The starting design is a nanobody set against a metalloregulator ArsR/SmtB family transcription factor from a Patescibacteria bacterium. Residues are numbered sequentially along each chain, without an antibody numbering scheme. All structures and binding outcomes described here come from computation rather than measurement.

Target sequence: MNDVQKLERQLKAMANERRLLIIKELKKKSNMSVSELADALGTSIFPMSQHLRILRAAEIVIYKRRGRHVTYRLLLPQQQPIKQIIAQL

Starting nanobody sequence: DVQLVESGGGLVQAGGSLRLSCAASGFTFSDYDMYWGRQAPGKGREWVSGINDLGNVKAYASSVKGRFTISRDNAKNTLYLQMNNLKPEDTALYYCVKGVNRPDLDPEEQVANGYWGQGTQVTVSS

Folding the sequences together gives this model.
């Protein structure tokens, strides 16, 4: 995947209010589970997992698995323009 | 082409158990949320259970919660449904369903818009 294709995927993943709110929350509190993010944003846990999958596929978030426990954080560092978009949230 | 082949159905007495399997091919199984749906004779399709791509988030229809357990093995491209304490009302053709990449759809909407497999019959006698 070339740089333009990656940027397109990242811009599409970020072009959604719910996903921008997830990124904003992960700026404040790293290493959050799906249930913690769902609680923070007042949403159902299953749709939250779908949004996280989109952000993960776009390389905006990463996850860490320990047994059955999965937590998410922002994938850092990011290149411009993604870095500046995240900074402004 | 996407293929979903269910197995493990059969005839069982009320209170019994069955374990359904679904062999998936023709797509990257680990990239998709997966679901079980069912259709009883003369009734519409309904969702039963769902599991996210990583396997860490599970959902159940209220009628089966506490009795059914969904799981997946991404290394084997296989979806499972453990059905315990079966009731005559569980009699249906059970389907493996591949979810869609449309966020904010709840499990019922995912099943309604998903790709359905061939089905396996579960018959629960009283």
């Amino acid at each position: 995947m070339n740089d333009v294709q990656k940027l397109e995927r990242q811009l599409k993943a970020m072009a959604n209010e719910r996903r921008l709110l997830i990124i904003k929350e992960l700026k404040k509190k790293s290493n959050m589970s799906v249930s913690e993010l769902a609680d923070a944003l007042g949403t159902s846990i299953f749709p939250m997992s779908q949004h996280l999958r989109i952000l993960r596929a776009a390389e905006i978030v990463i996850y860490k698995r320990r047994g059955r426990h999965v937590t998410y954080r922002l994938l850092l560092p990011q290149q411009q323009p993604i870095k500046q978009i995240i900074a402004q949230l | 082409d996407v293929q979903l082949v269910e197995s493990g159905g059969g005839l069982v007495q009320a209170g019994g158990s069955l374990r359904l399997s679904c062999a998936a091919s023709g797509f990257t199984f680990s990239d998709y949320d997966m679901y079980w749906g069912r259709q009883a004779p003369g009734k519409g399709r309904e969702w039963v259970s769902g599991i996210n791509d990583l396997g860490n988030v599970k959902a159940y229809a209220s009628s089966v919660k506490g009795r059914f357990t969904i799981s997946r093995d991404n290394a084997k491209n296989t979806l499972y449904l453990q059905m315990n304490n079966l009731k005559p009302e569980d009699t249906a053709l059970y389907y493996c369903v591949k979810g869609v990449n449309r966020p904010d759809l709840d499990p019922e909407e995912q099943v309604a818009n998903g790709y359905w497999g061939q089905g396996t019959q579960v018959t629960v006698s009283s």

The nanobody lies across a helical surface and its neighbouring strands. In CDR1, D33 and Y35 rest against target F46, and D33 also forms a hydrogen bond with target Q50 and a salt bridge with target R53. In CDR2, D53 pairs with target R56, L54 and N56 reach the strands, and V57 nestles among target V34, I45, F46 and S49. From CDR3, N101 and D104 hydrogen-bond to target R53 and H51, respectively, while P103 leans on target H51 and I54. Each candidate carries edits to the nanobody and is compared with the running best, initially this design.

D31Y leaves predicted affinity about the same. Aspartate and tyrosine alike only graze target R53 from this CDR1 position, so the ring finds little to engage, and the edit is not kept.

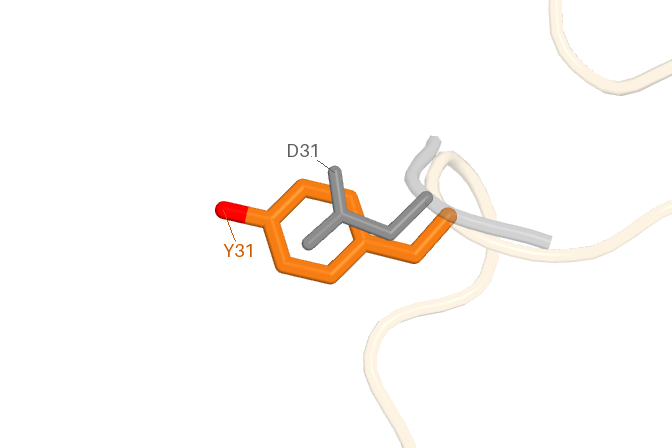
D31Y, with no target residue near enough to draw; close-ups show the old side chain in gray, the new one in orange and target residues in blue. The close-ups each come from a single predicted structure, whose polar contacts are dashed; the text goes by what most predictions agree on, which may be fewer bonds.

R102T/Q110R, in CDR3, is predicted to diminish binding. Both original residues brush target Q50. T102 has no lasting contact, and R110 brings a positive charge close to target R53. Repulsion is a plausible cause, although the two edits cannot be separated.

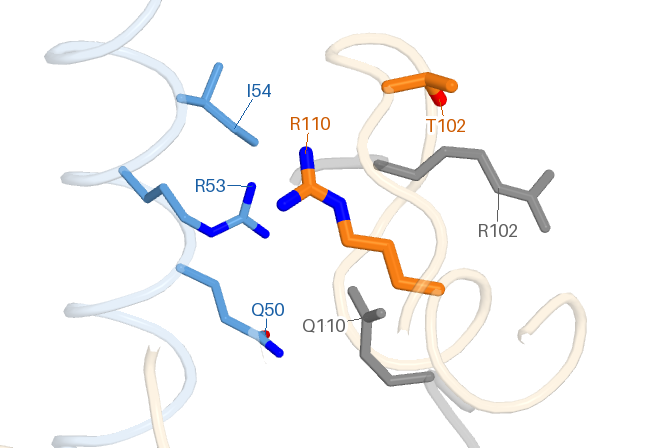
R102T/Q110R near target Q50, R53 and I54, with the old binder laid onto the new pose.

With G50D, predicted affinity falls sharply. The CDR2 glycine lies just within reach of target F46, and the variant cannot be placed reliably on the target. A charged side chain may be hard to accommodate beside that aromatic ring.

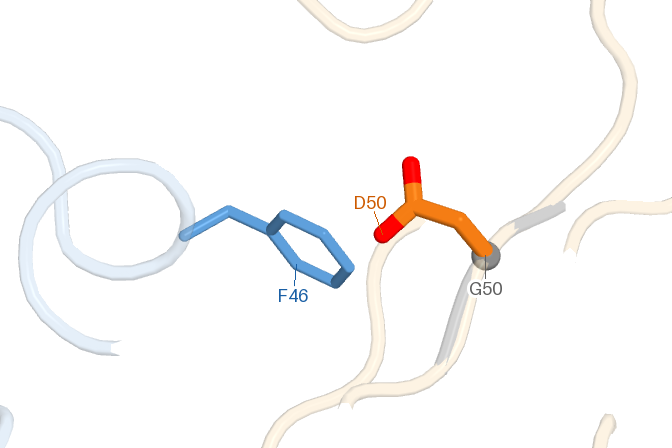
G50D beside target F46, with the variant laid onto the earlier pose.

L54N comes out far behind in the prediction. The leucine lies against target R56 and Y63 and makes a backbone hydrogen bond to target R65, whereas the asparagine variant has no dependable pose. The nonpolar surface that leucine offers the ring and the arginine stem is probably what is missed.

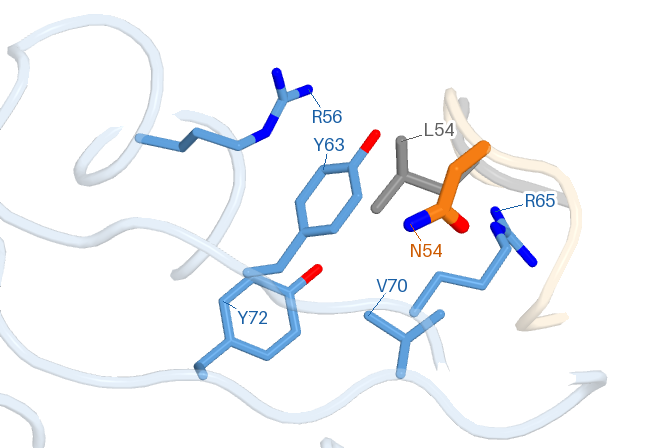
L54N among target R56, Y63, R65, V70 and Y72.

K58T is predicted to boost binding and becomes the running best. The CDR2 lysine has no persistent target contact, and threonine touches target F46 only lightly. So small a contact explains little, though shedding a positive charge may help against this arginine-rich surface.

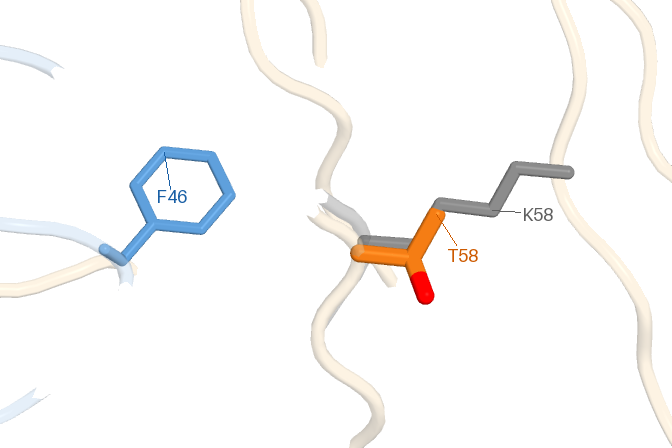
K58T beside target F46.

Predicted affinity decreases steeply with G50L/L54A. No trustworthy pose remains to compare with the earlier contacts. Leucine may crowd target F46 where glycine left room, and alanine may be too short to cover target R56 and Y63; either could suffice.

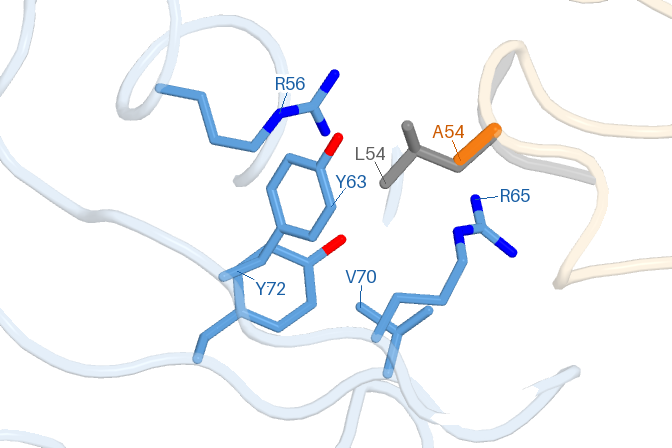
L54A near target R56, Y63 and R65, with the variant laid onto the earlier pose.

Y35G/D53R is predicted to diminish binding greatly, and the complex cannot be modelled with confidence. One edit removes the ring that meets target F46. The other replaces the salt-bridge partner of target R56 with a positive charge, next to target R53 as well. Both look unfavourable, but their shares are unknown.

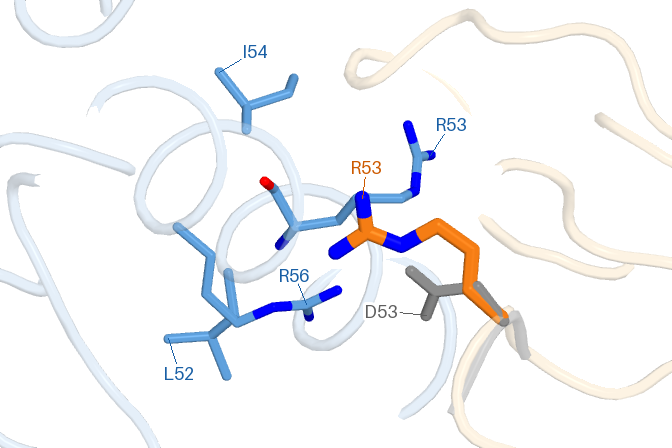
D53R near target R53, I54 and R56, with the variant laid onto the earlier pose.

For D104I, predicted affinity falls a long way. In the running best, D104 no longer holds a steady target contact, and isoleucine merely skims target Q50. The pose shifts, however, and the binder's P103 loses its contacts with target Q50, H51 and I54. A bulky, branched residue here seems to unseat its neighbour.

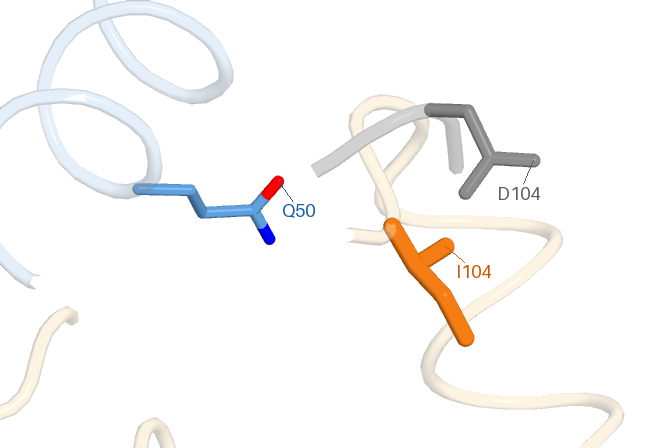
D104I beside target Q50.

N101L comes out roughly level in the prediction and is not kept. Asparagine sits against target R53, while leucine makes only glancing contact, suggesting that the amide contributes little in this setting.

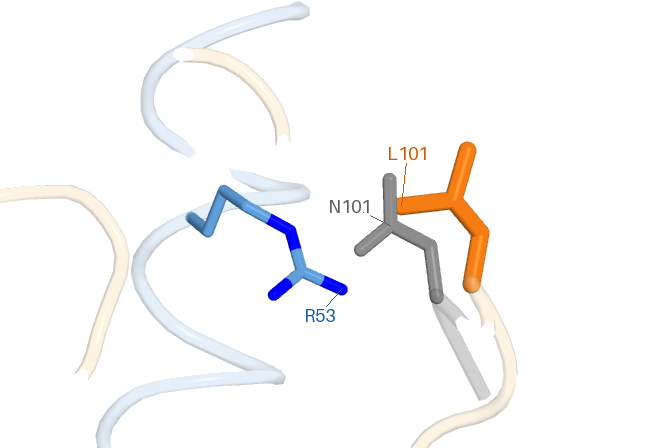
N101L beside target R53.

Predicted affinity rises with N56D, which joins K58T in the running best. Both side chains rest on target V70, so the contacts do not explain the gain. Aspartate keeps the shape of asparagine and adds a negative charge, which may suit the nearby target R68 even without a salt bridge.

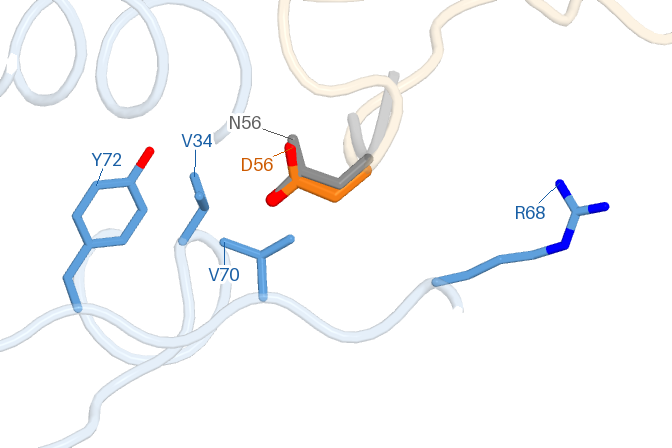
N56D among target V34, R68, V70 and Y72.

G50V/D56I falls far behind in the prediction. I56 still meets target V70, and V50 presses against target F46, but the binder's Y35 and P107 both lose their hold on that ring. Valine may displace better partners, and the loss of the charge at position 56 could add to the cost.

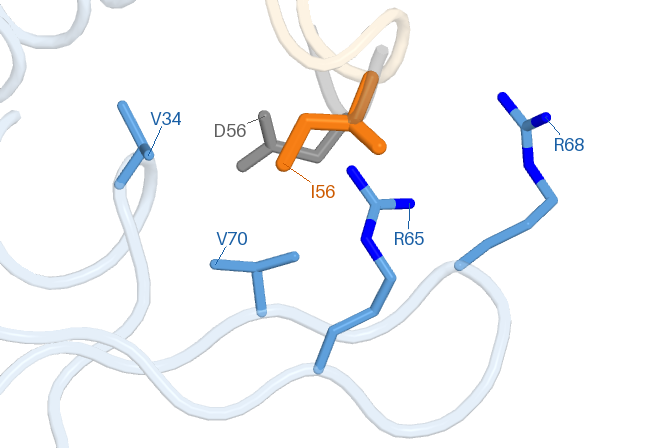
D56I among target V34, R65, R68 and V70.

L105I makes no appreciable difference to predicted binding and is set aside. Either isomer sits at the fringe of target Q50, where the branching of this CDR3 side chain appears unimportant.

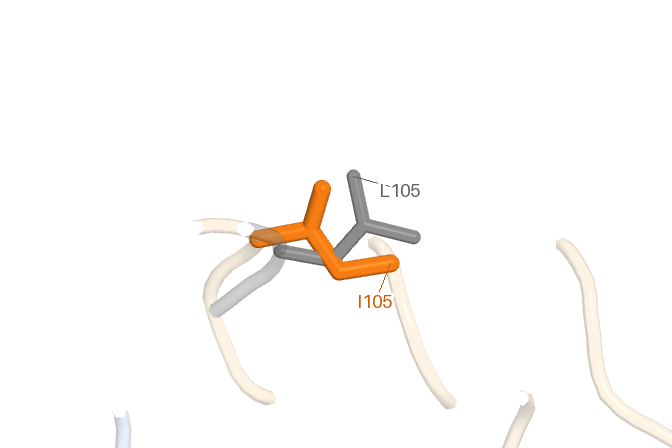
L105I, with no target residue near enough to draw.

With L54T, predicted affinity decreases greatly. Threonine preserves the contact with target Y63 and the backbone hydrogen bond to target R65, but no longer reaches target R56. Together with the asparagine result, this suggests a need for leucine's length and nonpolar bulk.

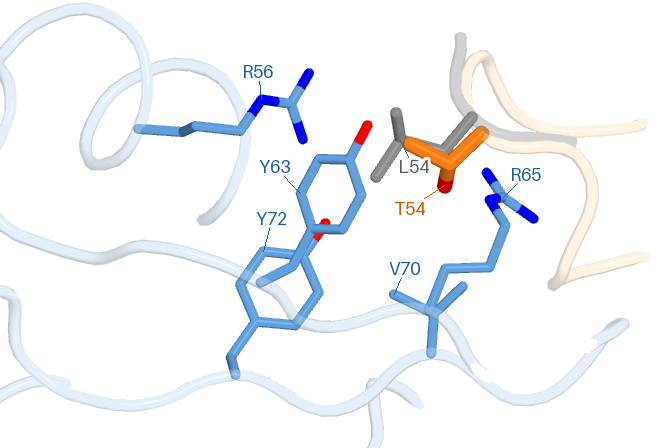
L54T among target R56, Y63, R65, V70 and Y72.

I51S/D56Y comes out behind in the prediction. Position 51 stays marginal to target F46, while Y56 keeps the contact with target V70, reaches target V34 and hydrogen-bonds to target Y72. These additions may fail to repay the lost charge, or serine may support CDR2 less well than isoleucine does.

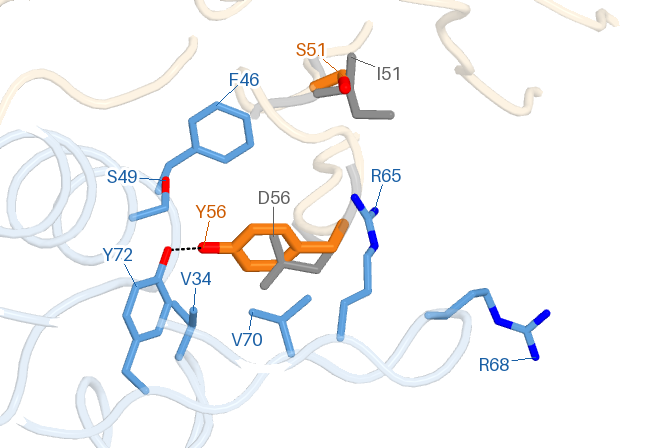
I51S/D56Y near target V34, F46, R68, V70 and Y72.

Predicted affinity falls with D33Y/Y35Q. D33 touches target F46 and hydrogen-bonds to target Q50; Y33 spreads over target F46, S49 and Q50, hydrogen-bonding to the latter two. Q35, however, gives up the tyrosine's contact with target F46. Losing that ring, or the acid near target R53, may outweigh the new interactions.

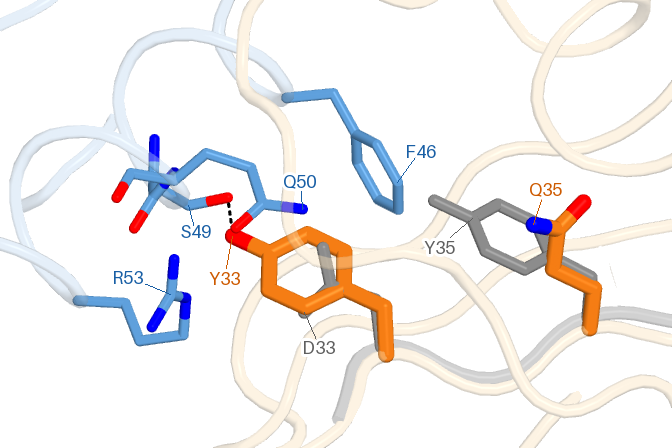
D33Y/Y35Q near target F46, S49, Q50 and R53.

L105S leaves predicted binding essentially unchanged and is not adopted. Where leucine only brushes target Q50, serine makes a backbone hydrogen bond to it. The binder's D104 gains one too, and settles against target H51. The added contacts bring no evident benefit.

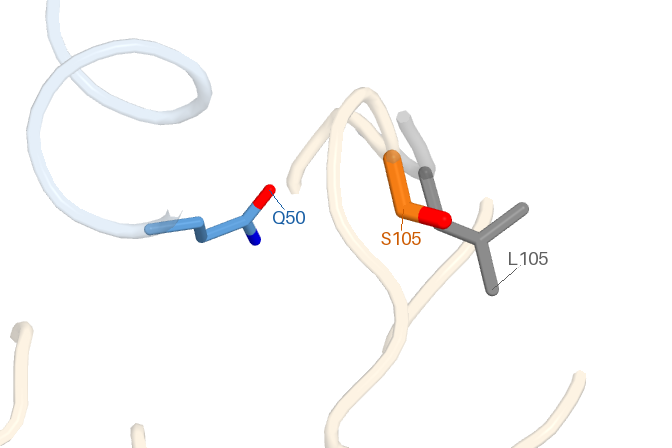
L105S beside target Q50.

N101L/D104G comes out ahead in the prediction and becomes the running best. Faint contacts of N101 with target R53 and of D104 with target H51 give way to backbone hydrogen bonds from L101 to target R53 and from G104 to target Q50. The binder's L105 also bonds to target Q50 through its backbone. Glycine may let the loop settle closer, in keeping with the disruption caused by isoleucine. N101L alone was neutral on an earlier background, which points toward D104G, but that edit is never tested by itself.

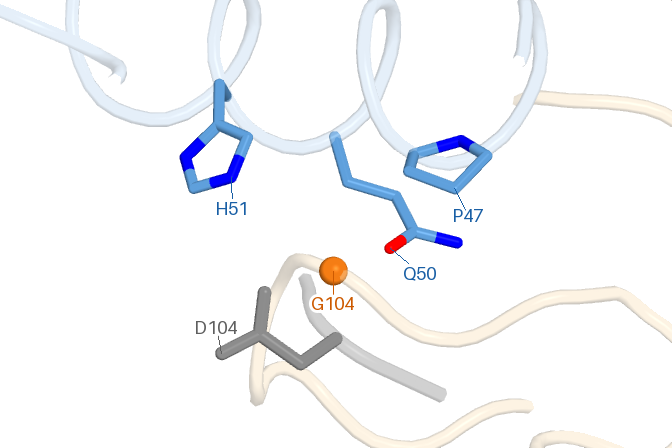
D104G near target P47, Q50 and H51.

D56E/V100P is predicted to diminish binding substantially. Glutamate extends beyond target V70 to V34 and Y72, hydrogen-bonding to the latter, while proline loses valine's slight contact with target R53. The binder's Q110 gains a hydrogen bond to target Q50, but the backbone bonds of L101 and L105 disappear. Proline may distort CDR3, though a cost from the longer acid cannot be excluded.

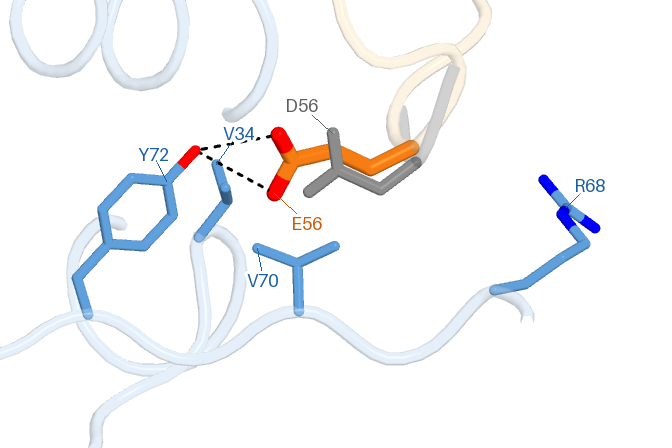
D56E among target V34, R68, V70 and Y72.

The best design overall is therefore N56D/K58T/N101L/D104G. Its interface is modelled with confidence, and its predicted affinity is far above that of the starting design.

Final nanobody sequence: DVQLVESGGGLVQAGGSLRLSCAASGFTFSDYDMYWGRQAPGKGREWVSGINDLGDVTAYASSVKGRFTISRDNAKNTLYLQMNNLKPEDTALYYCVKGVLRPGLDPEEQVANGYWGQGTQVTVSS

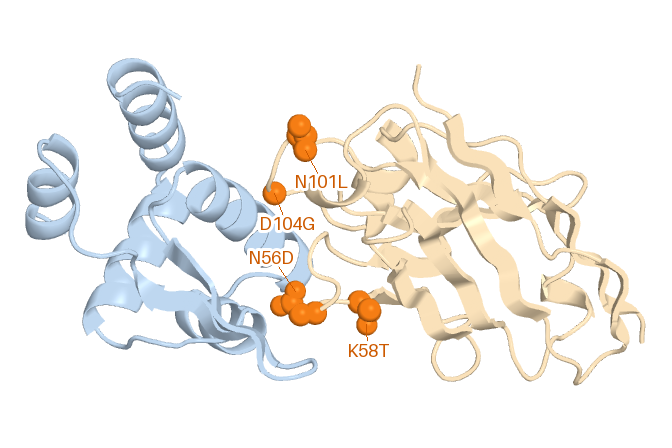
The whole final complex, with the target in pale blue, the binder in pale orange and side chains that differ from the start as orange spheres.

Against this target, the predictions favor a binder that surrounds target F46 with Y35, V57, A59 and P107 while keeping glycine at position 50. They favor leucine at 54, spanning target R56 and Y63, over shorter or polar replacements. The best design meets the target's arginines with acids, D33 at target R53 and D53 at target R56, and benefits from aspartate at 56 and threonine in place of lysine at 58. In CDR3, the favored arrangement seats P103 against target Q50, H51 and I54, with L101 and G104 allowing backbone hydrogen bonds to target R53 and Q50. Positions 31 and 105 tolerate the substitutions tried.

The predictions argue against adding a side chain at 50, placing branched bulk at 104 or bringing positive charge near the target's arginines. Paired edits also counsel caution over removing Y35 or putting proline at 100. Extra contacts alone are a poor guide, since several candidates gain them with no rise in predicted affinity.